# A minibinder against an aconitase A/isopropylmalate dehydratase swivel domain protein

The starting design is a 63-residue minibinder with three helices, set against a largely helical surface of an aconitase A/isopropylmalate dehydratase small subunit swivel domain-containing protein from Roseobacteraceae. All structures and binding effects described here are computed, and none is measured.

Target sequence: MKIDGKTHAFGDKIDTDLLSPGAYMKGPINEMAKHCLEAVDPDFTNRAEPGDIVTAGFEFGTGSSREQAASCLILNGIGCVLARSFARIFYRNALNLGLPVMVCPTAHEIAPGTRLTVDPLAGTATEEGGRVHDCEPIPERLMDMVAAGGLIPYLEKTRIT

Starting design: NLEEFMEKLEKKVAEFAEKEHPDDKDMREMIKKILQEFVKKNGFDFTDEELEKPVDTIMDLFQ

Predicted structure:
């Protein structure tokens, strides 16, 4: 599975309140998703297109353990996140929900709006201009789960096969 | 629900990692037990054999 989209670039410590704003916690997830990252990029939800890529610095997904942070990115069509580091719980929640997330030490060097092709198995993110970023690959067994759409679809597929 | 499953799993893995002599075989059995509870609670009827690959995948998640 490869992801091809344009980048939306963010800084360090993009926390779960930025990703899934607490003001919308009692409402439906599709309403909350309209406000994903709104405090740091007011136009993000209007500009994000299916397959687009979020890039970020250190500690992406820090804060609470709530899965809505990853869900809001998925609902905006985000195909993967490249960050210099992730909060552990967010990283696992994202993979369990079918969102590829990869440690990319040079994620901060990718200019906003850059078209990337990401190969999670190979551990590469390639700019349209040819520059290749080395990322931590997603192991094949984990990628099977991610490609199925997360843990629940993966379990359903396992029973059929 | 998946969020509750992951919270329980995260807590148990953390407690396990603090043991004096952590053993991957014991961690695998713990994960299998938690996954068995989750699938049964959600109405799935998995055999132990059918769970082996999903358990291996969850082990990879915590590597």
């Amino acid at each position: 599975m490869k992801i091809d989209g344009k980048t939306h670039a963010f800084g360090d410590k993009i926390d779960t309140d930025l990703l899934s704003p607490g003001a919308y916690m009692k409402g439906p997830i599709n309403e909350m998703a309209k406000h994903c990252l709104e405090a740091v990029d007011p136009d993000f939800t209007n500009r994000a297109e299916p397959g687009d890529i979020v890039t970020a610095g250190f500690e992406f997904g820090t804060g609470s353990s709530r899965e809505q942070a990853a869900s809001c990115l998925i609902l905006n069509g985000i195909g993967c996140v490249l960050a210099r580091s992730f909060a552990r719980i967010f990283y696992r929640n994202a993979l369990n929900l079918g969102l590829p997330v990869m440690v990319c030490p040079t994620a901060h060097e990718i200019a906003p709006g850059t078209r990337l092709t990401v190969d999670p198995l190979a551990g590469t993110a390639t700019e349209e201009g040819g520059r290749v970023h080395d990322c931590e690959p997603i192991p094949e067994r984990l990628m099977d789960m991610v490609a199925a759409g997360g843990l629940i679809p993966y379990l359903e597929k396992t029973r059929i096969t | 629900n998946l969020e509750e499953f992951m919270e329980k799993l995260e807590k148990k893995v953390a407690e396990f990692a603090e043991k004096e002599h952590p053993d991957d075989k014991d961690m695998r059995e713990m994960i299998k037990k938690i996954l068995q509870e989750f699938v049964k609670k959600n109405g799935f009827d998995f055999t132990d054999e059918e769970l082996e690959k999903p358990v291996d995948t969850i082990m990879d998640l915590f590597q």

The binder's first helix lies along the target's Glu67, Arg92, Asn96, Leu97 and Leu151. Its second helix and the following loop cover the target's Ile152, Leu155 and Arg159, and its third helix runs from the target's Tyr154 and Thr158 past Arg141 and Leu142 to Arg92. Each round is made on the reference, the best design so far, and compared with it.

Round 1. M6R causes a large decrease in predicted affinity. Met6, in the binder's first helix, rests against the target's Asn96, whereas arginine forms a salt bridge with the target's Glu67. The binder's Leu2 also moves from the target's Leu97 to Ile152, and its Leu61 loses a backbone hydrogen bond to the target's Arg92. The new charge pair may not repay the cost of fitting a long, charged side chain here. The starting design remains the reference.

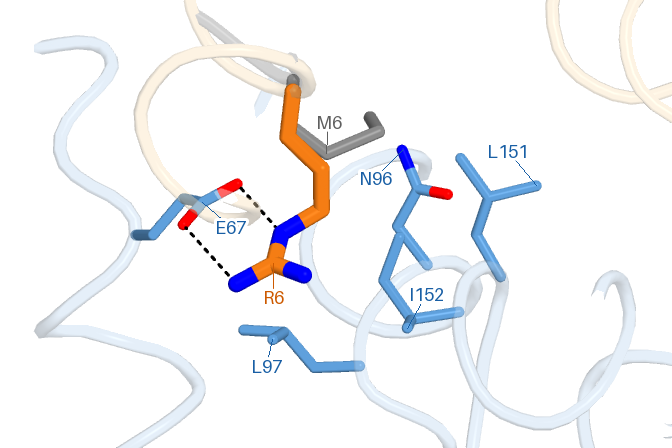
M6R with the target's Glu67, Asn96 and Leu97, the old binder laid onto the new pose, showing the old side chain in gray, the new one in orange and target residues in blue. The close-ups each come from a single predicted structure, whose polar contacts are dashed; the text follows the consensus of the predictions, so the two can differ.

Round 2. With E3Q/M6Q, predicted affinity increases. Glu3, in the binder's first helix, sits close to the like charge of the target's Glu67. Glutamine keeps that contact without the charge and hydrogen-bonds to the Glu67 backbone. Binder position 6 changes partners from the target's Asn96 to Asn93, and the backbone hydrogen bond from the binder's Leu61 to the target's Arg92 is lost. Relief of repulsion is a plausible reason for the gain, but neither swap is tested alone. Both enter the reference.

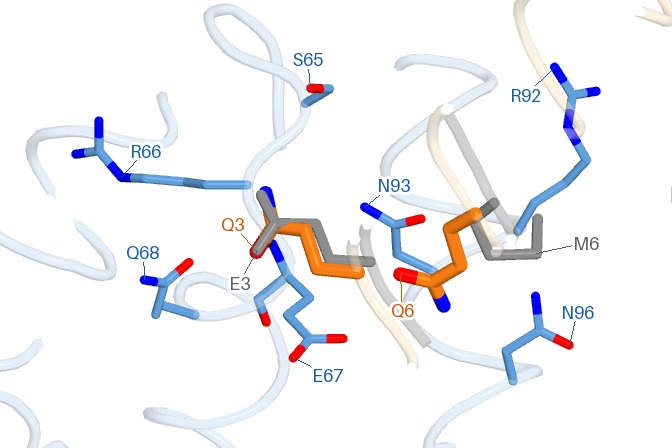
E3Q/M6Q near the target's Glu67, Asn93 and Asn96.

Round 3. F46M increases predicted affinity. Phe46, in the loop before the binder's third helix, lies against the target's Leu155 and Arg159. Methionine keeps those partners and also reaches the target's Thr158, while the binder's Glu50 comes into contact with Arg159. A flexible nonpolar chain probably follows this surface better than a rigid ring. The swap is carried forward.

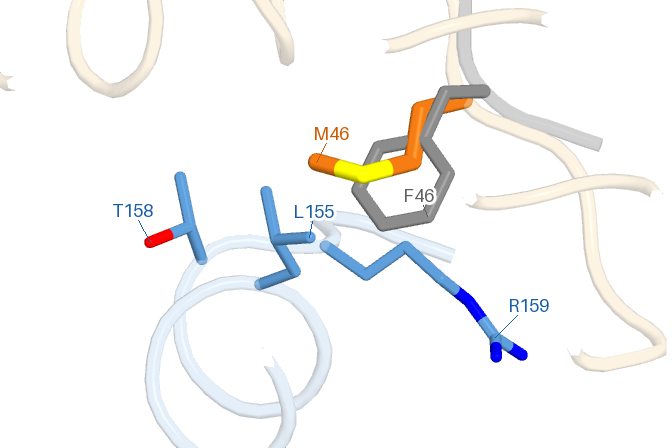
F46M with the target's Leu155, Thr158 and Arg159.

Round 4. Predicted affinity decreases sharply with P54Y. Pro54, early in the binder's third helix, nestles against the target's Tyr154, Leu155 and Thr158. With tyrosine the binder cannot be placed reliably, so there are no new contacts to interpret. The large ring may not fit where the compact proline does. The reference keeps Pro54.

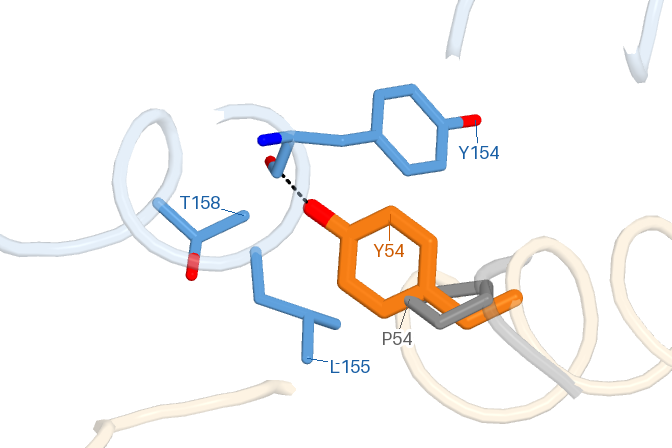
P54Y with the target's Tyr154, Leu155 and Thr158.

Round 5. F38L brings an increase in predicted affinity. In the reference, Phe38 of the binder's second helix touches the target's Leu151, Ile152 and Leu155. Leucine keeps Leu151 and Ile152 but gives up Leu155, as does the binder's Leu35. Meanwhile the binder's Leu2 leaves the target's Leu97 for Asn96 and Ile152, and makes a backbone hydrogen bond to the target's Glu67. The smaller side chain may let the first helix settle more favorably. Leu38 joins the reference.

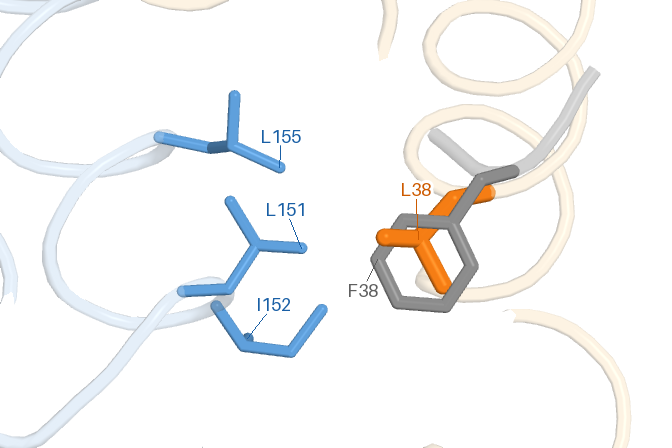
F38L with the target's Leu151, Ile152 and Leu155.

Round 6. E10D decreases predicted affinity. Glu10, in the binder's first helix, forms a salt bridge with the target's Arg92 and leans on the target's Ile89. Aspartate, a methylene shorter, keeps the bridge but no longer reaches Ile89. The binder's Gln3 also loses its packing against the target's Glu67, though its Glu7 gains a hydrogen bond to the target's Ser65. Length seems to matter here as well as charge, and Glu10 stays.

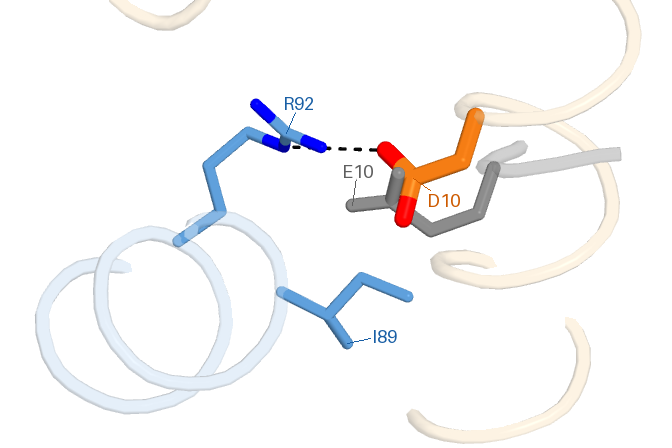
E10D with the target's Ile89 and Arg92.

Round 7. L61E leads to a steep decrease in predicted affinity. Leu61, near the end of the binder's third helix, sits among the target's Arg92, Leu95 and Leu142. The glutamate variant has no dependable binding position. Although an arginine is close, burying a carboxylate against the two leucines is probably too costly. The swap is dropped.

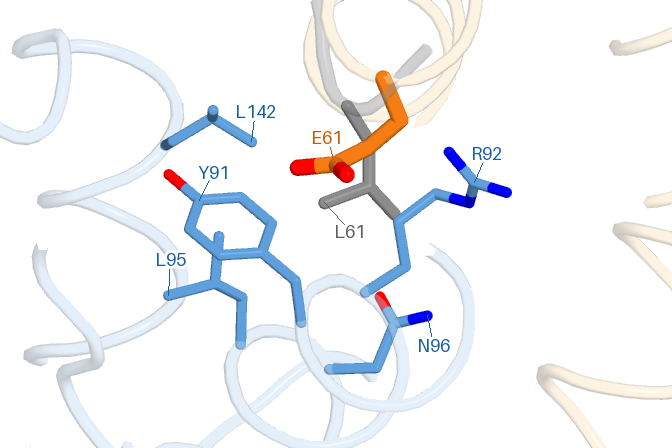
L61E, laid onto the earlier design's pose, with the target's Arg92, Leu95 and Leu142.

Round 8. D60E leaves predicted affinity about the same. Asp60, in the binder's third helix, forms a salt bridge with the target's Arg141 and touches its Leu142. Glutamate does likewise and extends to the target's Pro139, with no evident benefit. This site appears to accept an acid of either length. The reference retains Asp60.

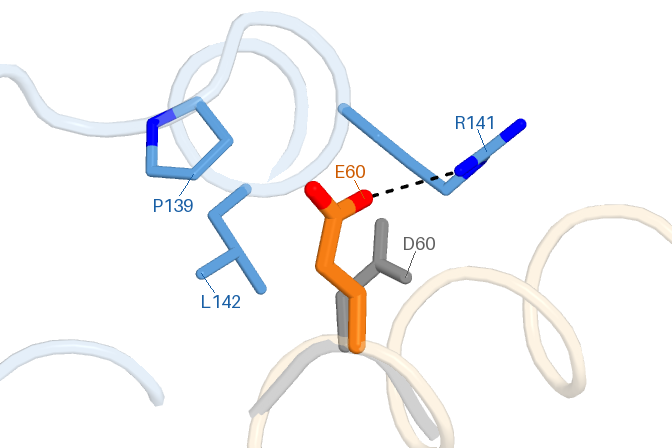
D60E with the target's Pro139, Arg141 and Leu142.

Round 9. Under L61F, predicted affinity decreases. Phenylalanine keeps the leucine's contacts with the target's Arg92, Leu95 and Leu142 and adds Tyr91, Asn96 and Met145. In the binder's first helix, however, Gln3 trades its packing and side-chain hydrogen bond at the target's Glu67 for contact with Ser65. The binder's Gln6 loses packing against the target's Asn93 and hydrogen-bonds to Arg92. The ring suits the nonpolar site chemically, but its bulk may disturb the neighboring helix. Leu61 stays.

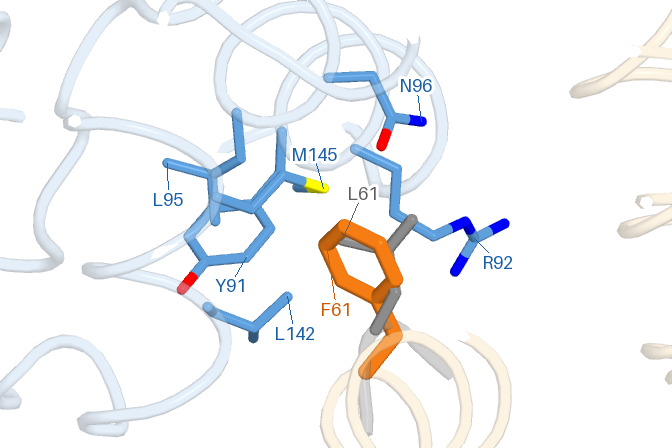
L61F with the target's Tyr91, Arg92, Leu95, Asn96, Leu142 and Met145.

Round 10. L61D greatly decreases predicted affinity. As with glutamate, the modelled placement of the binder is uncertain. Aspartate is close to leucine in size and shape, which suggests that the difficulty is its charge beside the target's Leu95 and Leu142. The reference is unchanged.

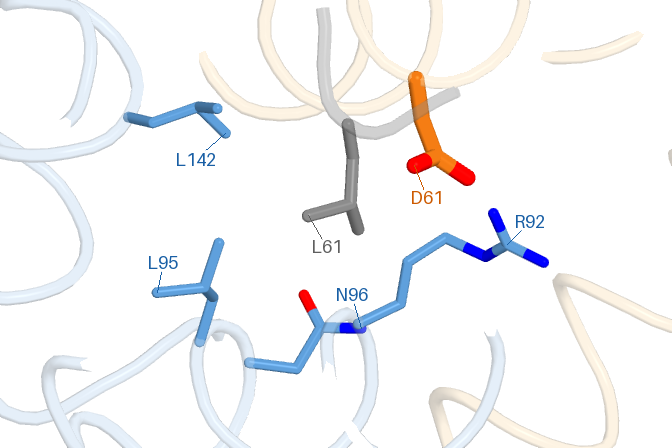
L61D, laid onto the earlier design's pose, with the target's Arg92, Leu95 and Leu142.

Round 11. F5H gives a large decrease in predicted affinity. Phe5, in the binder's first helix, covers the target's Leu151, while histidine makes no consistent contact with the target. The binder's Leu2 loses its hold on the target's Glu67 and Asn96, and its Gln3 leaves the target's Arg66. New contacts from the binder's Glu10 to the target's Arg92, and from its Asn42 to the target's Ile152, do not compensate. A smaller, polar ring is probably a poor partner for leucine. Phe5 is retained.

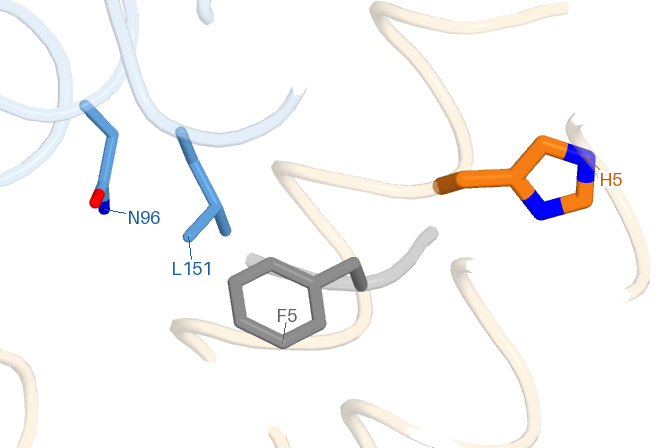
F5H with the target's Asn96 and Leu151.

Round 12. Predicted affinity decreases with Q6R. The binder's Gln6 lies against the target's Asn93 and hydrogen-bonds to it. Arginine instead forms a salt bridge with the target's Glu67, hydrogen-bonds to the Asn96 backbone and touches Asn96 and Leu97. The binder's Leu2 loses its contacts with Glu67 and Asn96, so arginine may be displacing it, and the binder's Glu10 leaves the target's Ile89. As in round 1, the salt bridge brings no net gain. Gln6 stays.

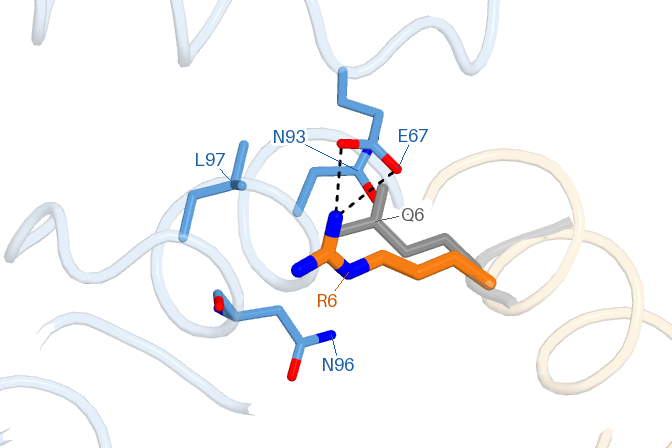
Q6R with the target's Glu67, Asn93, Asn96 and Leu97.

Round 13. P54I decreases predicted affinity. Isoleucine touches the same target residues as proline, Tyr154, Leu155 and Thr158, so the local contacts do not explain the result. Farther away, the binder's Leu2 moves from the target's Glu67, Asn96 and Ile152 to Leu97 and Leu151, and its Leu38 picks up Leu155. Proline's small size and fixed backbone may help set how the helices sit. The swap is not kept.

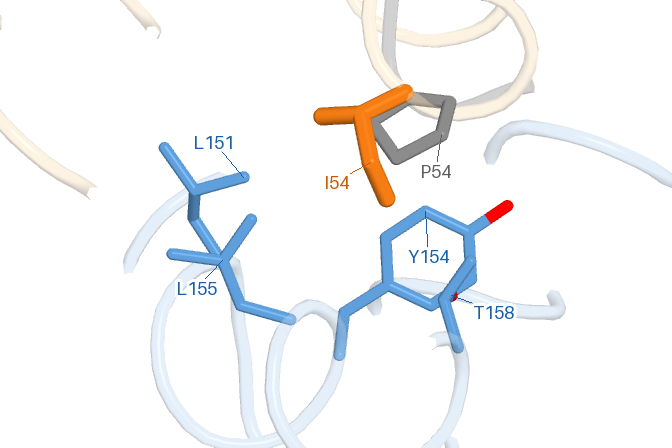
P54I with the target's Tyr154, Leu155 and Thr158.

Round 14. P54F/L61K produces a severe decrease in predicted affinity. The binder has no reliable placement, and the effects of the two third-helix swaps cannot be separated. Phenylalanine puts a large ring by the target's Tyr154 and Leu155, much as in round 4. Lysine brings a positive charge to the site formed by the target's Leu95, Leu142 and Arg92. Neither is carried forward.

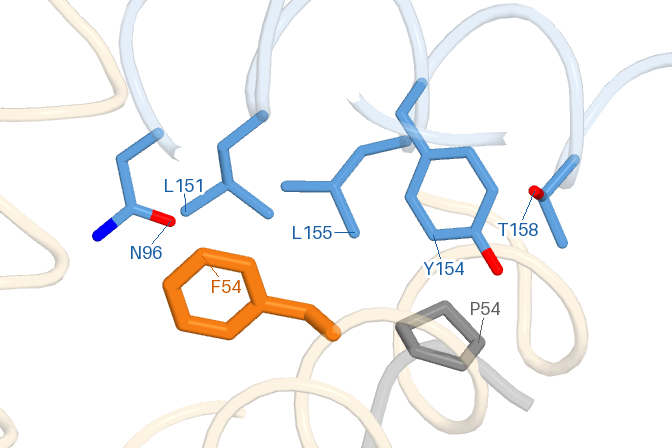
P54F, laid onto the earlier design's pose, with the target's Tyr154, Leu155 and Thr158.

Round 15. With F62L, predicted affinity decreases. Phe62, at the end of the binder's third helix, lies against the target's Arg92. Leucine keeps the contact and adds a backbone hydrogen bond to Arg92. The binder's Leu2 also gains the target's Leu97 and Leu151, and its Gln3 hydrogen-bonds to the target's Ser65. These gains do not account for the decrease, though an aromatic face may suit arginine better than an aliphatic chain does. Phe62 remains.

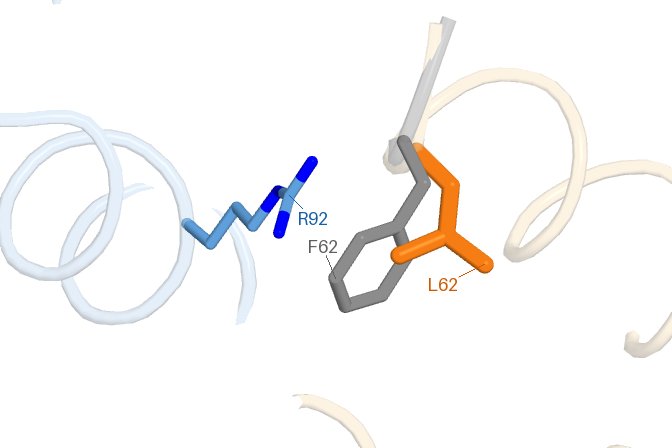
F62L with the target's Arg92.

Round 16. M46Q/L51V strongly decreases predicted affinity. In the binder's loop, Gln46 keeps the target's Arg159 and hydrogen-bonds to the Leu155 backbone, but lacks methionine's packing against Leu155 and Thr158. Leu51, in the binder's third helix, only grazes Leu155, and valine has no lasting target contact. The binder's Leu35 gains Leu155, while its Leu2 shifts from the target's Glu67 and Asn96 to Leu97 and Leu151, and its Gln3 leaves the target's Arg66. Poorer nonpolar cover of Leu155 is a possible cause, but neither swap is isolated. Both are dropped.

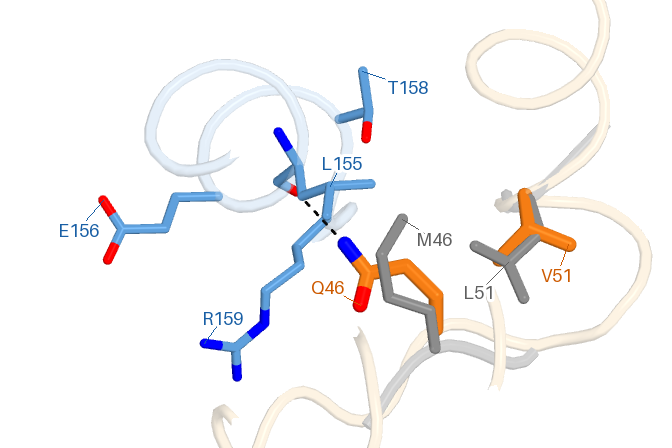
M46Q/L51V with the target's Leu155, Thr158 and Arg159.

Round 17. Predicted affinity is essentially unchanged by N1S/T57V. Asn1, at the binder's N terminus, only brushes the target's Glu67, whereas serine hydrogen-bonds to it. Thr57, in the binder's third helix, touches the target's Leu142, Met145 and Tyr154 and hydrogen-bonds to Tyr154. The similarly shaped valine keeps the packing and adds the target's Arg141, but cannot make that bond. The swaps may each be neutral or may offset one another. The reference stands.

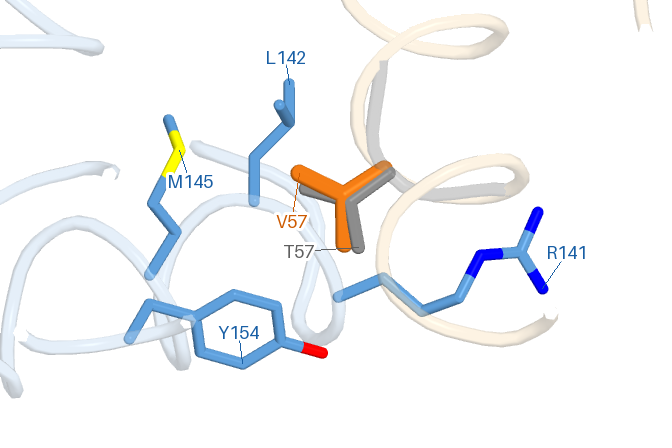
T57V with the target's Arg141, Leu142, Met145 and Tyr154.

The best design overall is the reference from round 5, carrying E3Q/M6Q/F38L/F46M. Its predicted affinity is far higher than that of the starting design, and its interface is modelled with confidence.

Final design: NLQEFQEKLEKKVAEFAEKEHPDDKDMREMIKKILQELVKKNGFDMTDEELEKPVDTIMDLFQ

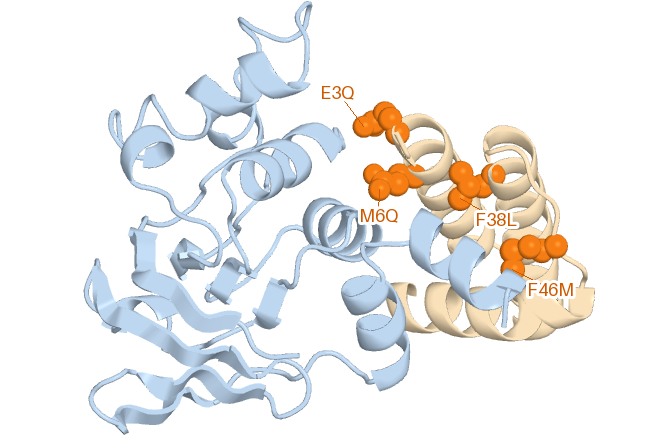
The whole final complex, with the target in pale blue, the binder in pale orange and the side chains that differ from the start as orange spheres.

The predictions favor well-fitted nonpolar side chains over the target's Leu151, Ile152, Tyr154 and Leu155: in the binder, phenylalanine at 5, leucine at 38, flexible methionine at 46 and compact proline at 54. They also favor leucine at binder position 61, against the target's Leu95 and Leu142.

Among the polar target residues, Arg92 is best served in these models by the binder's Glu10 and Phe62, while Arg141 accepts either acid at binder position 60. Near the target's Glu67 and Asn93, the predictions favor neutral glutamines at binder positions 3 and 6, tested as a pair.

In the binder, they argue against charge or an aromatic ring at 61, larger side chains at 54, histidine at 5, arginine at 6, the shorter acid at 10 and leucine at 62. An added salt bridge or broader contact is not enough to increase predicted affinity, and it often comes with a shift in how the binder's first helix meets the target.